Minibinder variants against a Cupin type-2 domain-containing protein

The target is a Cupin type-2 domain-containing protein from Gammaproteobacteria.

Target sequence: MPSTAPQPEQLRLTSDGRTPNSPHPVLIYRQLPLAGPSPADAFERLFDSHLWPSAWRGTVYDYHHYHSTAHEVLGVASGWARLKLGGEQGQEVDLRAGDALVLPAGTGHCALQASEDFQVVAGYPVDQQYDMQRPDAATHDQARERIARVGVPVSDPLAGTQGALVTLWRGEAAPVSR

Starting binder sequence: PTEEEILQMLKKEAEELIKQIFEKYGIENEEAKNTVSKLKKIGEKYGTVEVYANIILILQYMLKQ

Co-folded model of the target and the binder:
Amino acid sequence: MPSTAPQPEQLRLTSDGRTPNSPHPVLIYRQLPLAGPSPADAFERLFDSHLWPSAWRGTVYDYHHYHSTAHEVLGVASGWARLKLGGEQGQEVDLRAGDALVLPAGTGHCALQASEDFQVVAGYPVDQQYDMQRPDAATHDQARERIARVGVPVSDPLAGTQGALVTLWRGEAAPVSR
Amino acid sequence: PTEEEILQMLKKEAEELIKQIFEKYGIENEEAKNTVSKLKKIGEKYGTVEVYANIILILQYMLKQ
Repeated sequence: MPSTAPQPEQLRLTSDGRTPNSPHPVLIYRQLPLAGPSPADAFERLFDSHLWPSAWRGTVYDYHHYHSTAHEVLGVASGWARLKLGGEQGQEVDLRAGDALVLPAGTGHCALQASEDFQVVAGYPVDQQYDMQRPDAATHDQARERIARVGVPVSDPLAGTQGALVTLWRGEAAPVSR
Repeated sequence: PTEEEILQMLKKEAEELIKQIFEKYGIENEEAKNTVSKLKKIGEKYGTVEVYANIILILQYMLKQ
């Protein structure tokens, strides 16, 4: 691996029976060195060239939700937020401008607090189409089946084909730790 | 081969894989059309050897589905 490749924090989240989450770790990249005068433009270029075409700019919904058909990357272009990840009783994560969050399909998330200028750029793997799911025991198992069919991308949205996502998400095909 | 020669070879391979995708799924398949359209835009805007190599991996994956 190149010595200059960013190394993300990892967060592993398991199902709580309502929010499926993923066997893949959530990846958190802190304080990326973005080029140019606009962080939002920089995230869009980065995501696009890494085959996670950017889809929108906006904020994170304040209700818990997940996507069962696509992975997601969020680049924080401005401001800050505190998010809840992994379900309604999940973990809190603080993000600020220059950070990026990679959410494997199934990962519950919502915003608990955000600054007035909080803005993210969102991207999705080029061959995936996201849906909108809410935590629900009645739909959990069907959603988990869809999540299992979402492929591991060829490229990390922040670091490309040699990025940590590719190593980490392929390496966990057999979660035999313990 | 030079980097430009490699790039042209990869562009030709991508075009061939795109033809095979539409032969397999039909030219009216919305998912295939959407993905191929996005890949073409990325290739036109950012298309280095590395990016095209990655585009080819995605096109090959689509053919395996």

All structures and binding outcomes described here are computed predictions, not measurements.

The first mutant is E31→Y/K64→S, with edits in the binder's helices 2 and 3, where neither old residue keeps a steady contact with the target. The pair is predicted to improve binding over the start and becomes the reference, the best design so far, on which further edits are made. Y31 rests against target D127 and hydrogen bonds to its backbone, while S64 stays unengaged. This points to the tyrosine, though neither edit is tested alone.

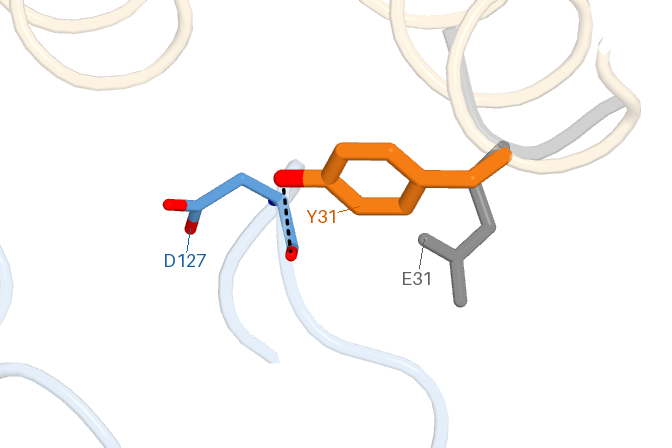
E31→Y beside target D127, with the old side chain in gray, the new one in orange and the target in blue. The close-ups each come from a single predicted structure, whose polar contacts are dashed; the text follows the consensus of the predictions, so the two can differ.

I42→W/I58→V changes two isoleucines: I42 in helix 2 touches target L51 and P53, and I58 in helix 3 touches target L51, V126 and V154. Predicted binding is severely impaired, so the reference stands. The binder cannot be placed reliably, leaving its contacts unknown. Tryptophan may crowd this hydrophobic patch while valine underfills it, but their effects cannot be separated.

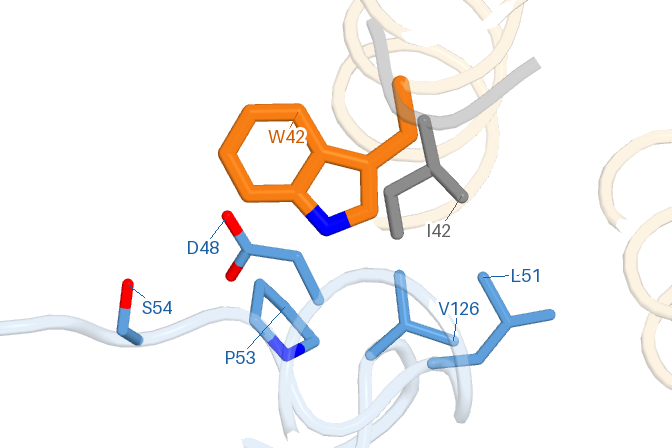
I42→W with target D48, L51, P53, S54 and V126.

I55→Y replaces a helix 3 residue that only grazes target L51. The edit is predicted to impair binding and is dropped. The tyrosine likewise just brushes L51, and binder Y31 loses its hydrogen bond to the target backbone. The larger ring may disturb the binder's own packing without adding useful contact.

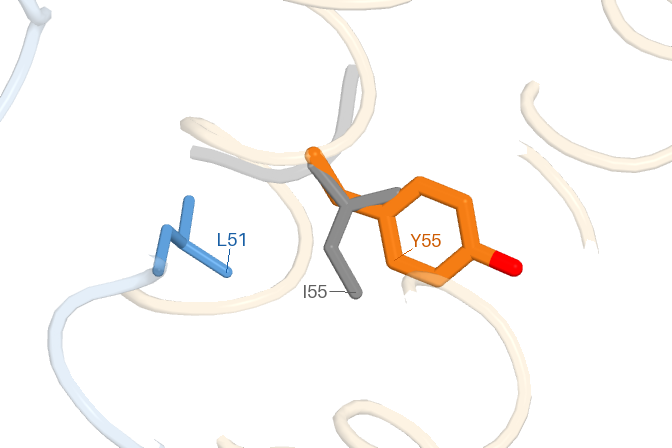
I55→Y near target L51.

In helix 2, T35→I alters a threonine lying against target D127. The model predicts impaired binding, and threonine stays. Isoleucine still meets D127, but the hydrogen bond from binder Y31 to that residue's backbone disappears. A larger, wholly nonpolar side chain probably fits less well beside this acidic loop residue.

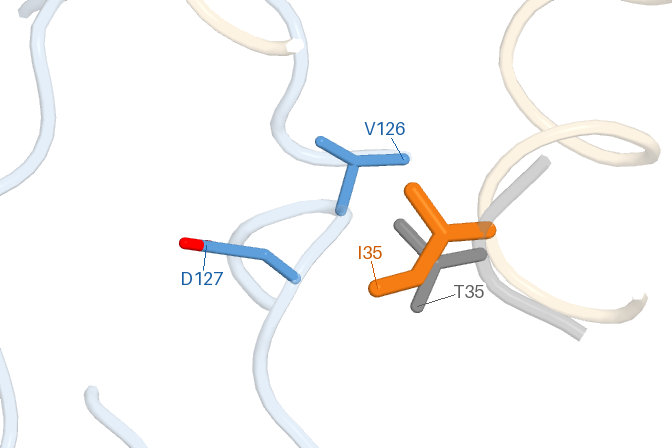
T35→I with target V126 and D127.

G47→D puts an aspartate in the loop between binder helices 2 and 3, where glycine has no lasting target contact. Binding is predicted to improve, and D47 joins the reference. The aspartate does not engage the target either, but contacts shift elsewhere: binder Y31 now bonds to the side chain of target D127 instead of its backbone, binder N54 bonds to the backbone of target S49, and binder Y61 meets target V154. Replacing a flexible glycine may steady the loop and help seat both helices.

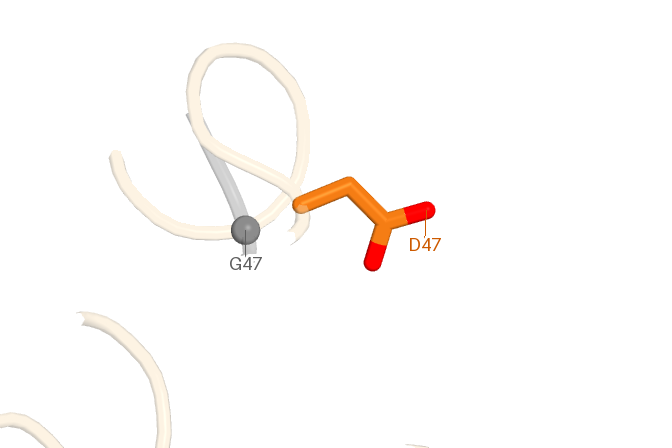
G47→D, with the old binder laid onto the new pose and no target residue near enough to draw.

T35→F places an aromatic ring where threonine now touches target V126 and D127. It is predicted to impair binding greatly and is discarded. Phenylalanine touches the same residues, so the contacts alone do not explain the drop. Together with the isoleucine result, it suggests that there is little room here.

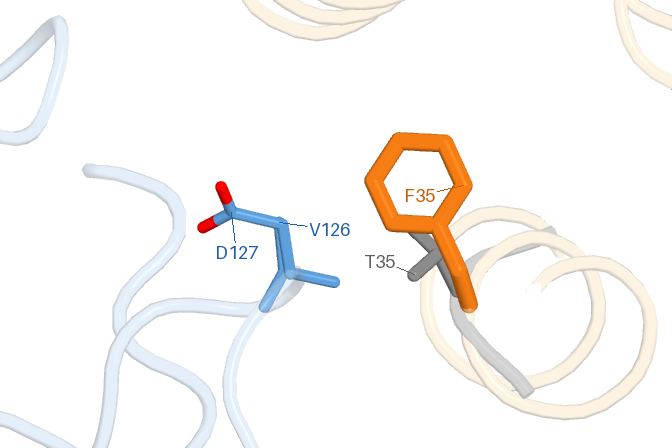
T35→F with target V126 and D127.

Y46→G removes a binder loop side chain that lies along target R45 and D48 and hydrogen bonds to D48. Predicted binding is impaired, so tyrosine is retained. Glycine has no stable contact with the target, and binder Y31 also loses its bond to target D127. The ring and hydroxyl of Y46 likely anchor this end of the binder to the target helix.

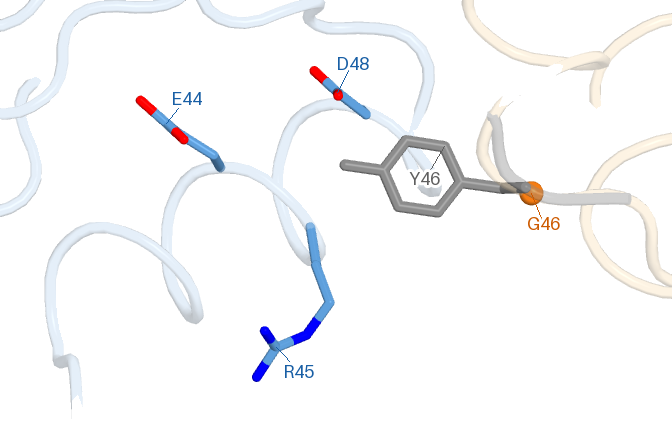
Y46→G with target E44, R45 and D48.

In helix 3, N54→L replaces an asparagine that touches target L51 and hydrogen bonds to the backbone of target S49. Binding is predicted to stay about the same, and the reference keeps N54. Leucine contacts target H50 and L51, while the Y31 bond to target D127 and the Y61 contact with target V154 are lost. New nonpolar contact may roughly offset what is given up.

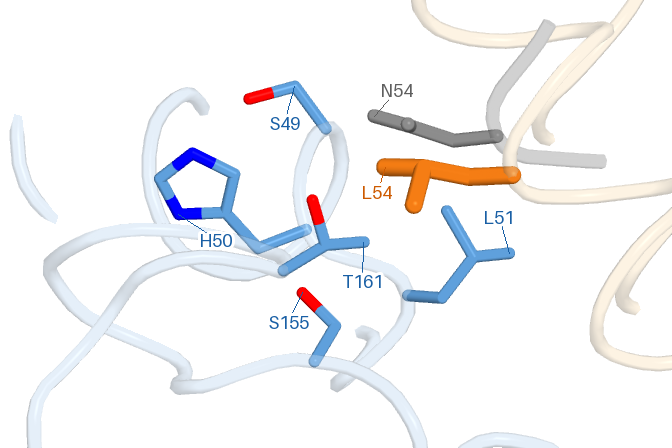
N54→L with target S49, H50, L51, S155 and T161.

I58→Q brings a polar side chain to the helix 3 position facing target L51, V126 and V154. This mutant is predicted to improve binding and becomes the reference. Glutamine gives up V154 but keeps L51 and V126 and adds a hydrogen bond to target D127; binder L39 also gains contact with target L51. Glutamine seems to suit the border of the patch, with its methylene groups covering nonpolar residues and its amide reaching the aspartate.

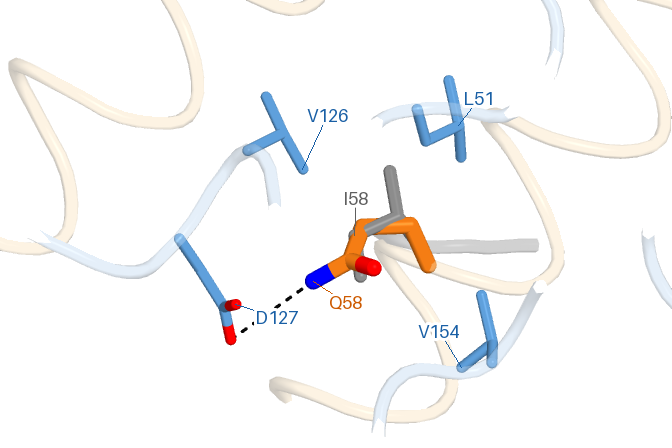
I58→Q with target L51, V126, D127 and V154.

T35→R/I42→L edits helix 2, where T35 contacts target V126 and D127 and I42 contacts target L51 and P53. The prediction is a large impairment of binding, and neither edit is kept. R35 bonds to the backbone of target D127 but leaves V126, and binder Y31 loses its hold on D127 entirely. L42 trades target P53 for D48, which forms a salt bridge with binder K45. The long arginine may displace Y31, consistent with limited room at position 35, but the leucine could share the blame.

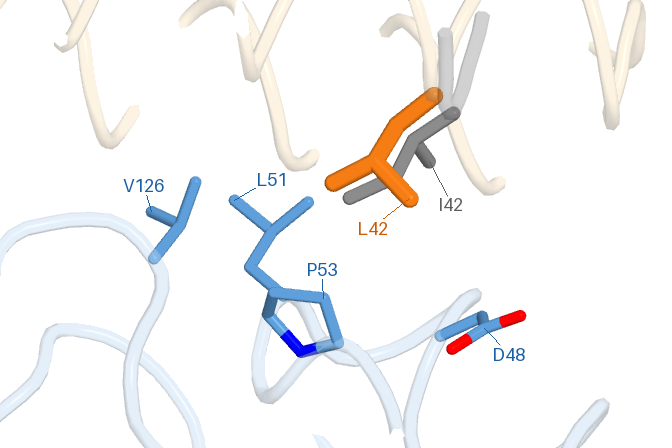
I42→L with target D48, L51, P53 and V126.

N54→A trims away the amide that bonds to the backbone of target S49, next to the contact with target L51. Predicted binding hardly changes, and the reference remains. Alanine still touches L51 without the hydrogen bond. Since leucine is also tolerated, that bond appears to contribute little overall.

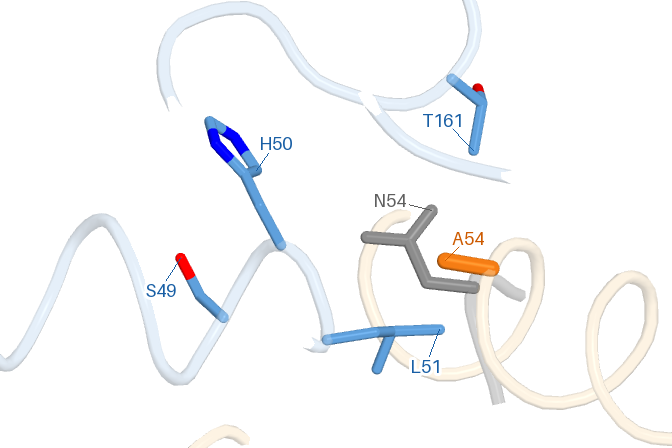
N54→A with target S49, H50, L51 and T161.

I42→M swaps the branched side chain over target L51 and P53 for a longer, flexible one. It is predicted to impair binding and is not carried forward. Methionine keeps those contacts and reaches target D48, which again pairs with binder K45, but binder L39 comes away from target L51. Isoleucine's compact shape probably seats helix 2 better, an advantage the salt bridge does not seem to replace.

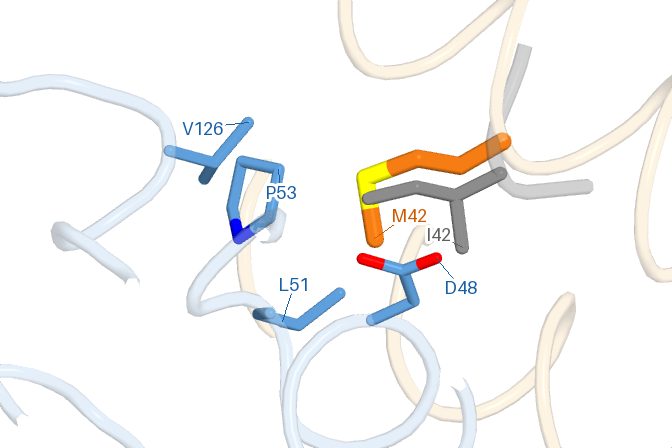
I42→M with target D48, L51, P53 and V126.

Y31→F removes the hydroxyl from the tyrosine that leans on target D127 and hydrogen bonds to it. The model predicts essentially unchanged binding, so Y31 stays. Phenylalanine keeps the ring contact without the bond, and binder L39 loses touch with target L51. The ring therefore seems to matter more than the hydroxyl, at least with binder Q58 present.

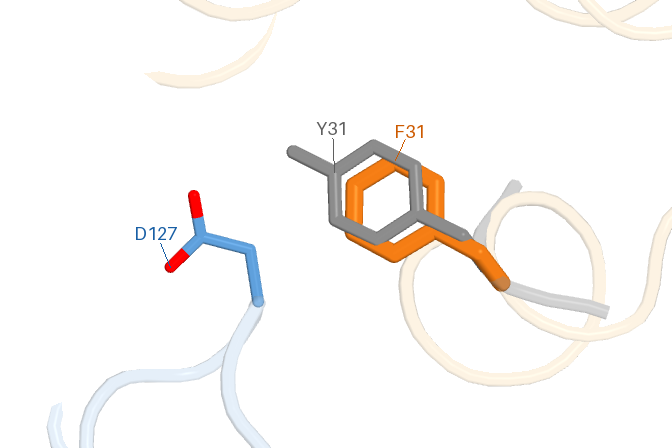
Y31→F beside target D127.

K38→R exchanges one basic residue for another at a helix 2 position touching target V126. No appreciable change in binding is predicted, and lysine is retained. Arginine keeps the contact and adds hydrogen bonds to the V126 backbone and to target Q129. These may only repay the cost of shedding water and ordering a long side chain.

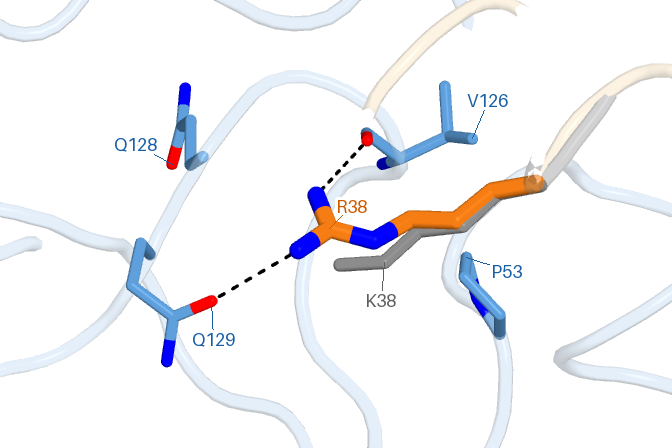
K38→R with target P53, V126, Q128 and Q129.

E50→V removes a negative charge from a helix 3 position with no persistent target contact. Predicted binding is about level with the reference, and the edit is left out. Valine does not engage the target either, which likely explains the lack of effect.

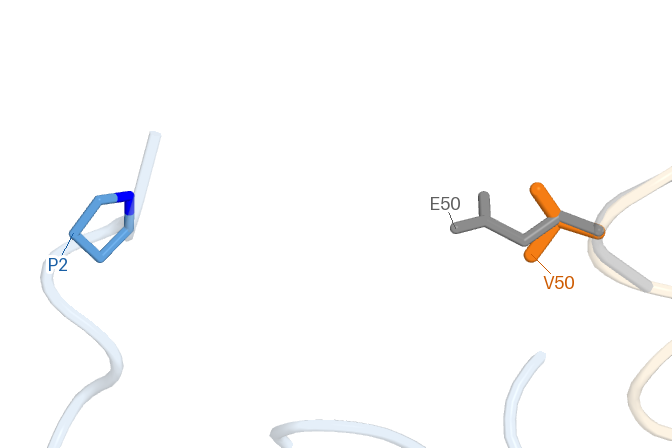
E50→V with target P2.

The best design overall is E31→Y/G47→D/I58→Q/K64→S. Together these edits are predicted to improve binding greatly over the start, and the interface is modelled with confidence.

Final binder sequence: PTEEEILQMLKKEAEELIKQIFEKYGIENEYAKNTVSKLKKIGEKYDTVEVYANIILQLQYMLSQ

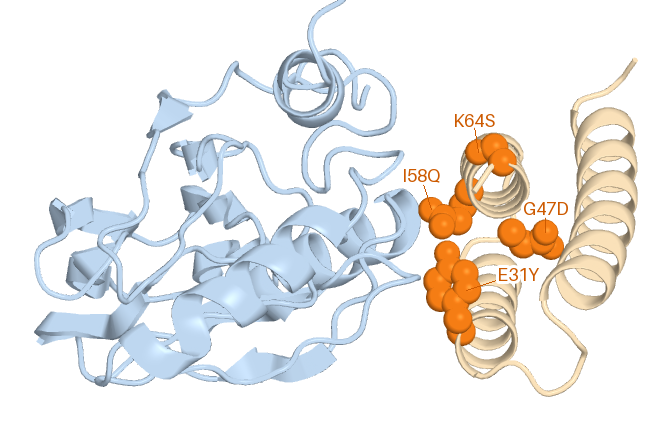
The final complex, with the target in pale blue, the binder in pale orange and side chains that differ from the start as orange spheres.

The predictions favor a binder that covers the target's hydrophobic L51, P53, V126 and V154 and offers polar partners to the aspartates beside them. Binder L39 and I42 cover the middle of this patch, with isoleucine the best residue tried at 42. Around them, binder K38 meets target V126, binder V51 meets target S49, and binder L57 and Y61 meet target V154. Near target D127, the favored binder residues are an aromatic at 31, a small threonine at 35 and a glutamine at 58. In the binder loop, Y46 holds target R45 and D48, and aspartate is preferred to glycine at 47, apparently through an indirect effect.

Binder positions 38, 50 and 54 tolerate the replacements tried, and extra hydrogen bonds alone do not ensure better predicted binding. The predictions argue against larger side chains at binder position 35, methionine at 42, tyrosine at 55 and removal of the Y46 side chain.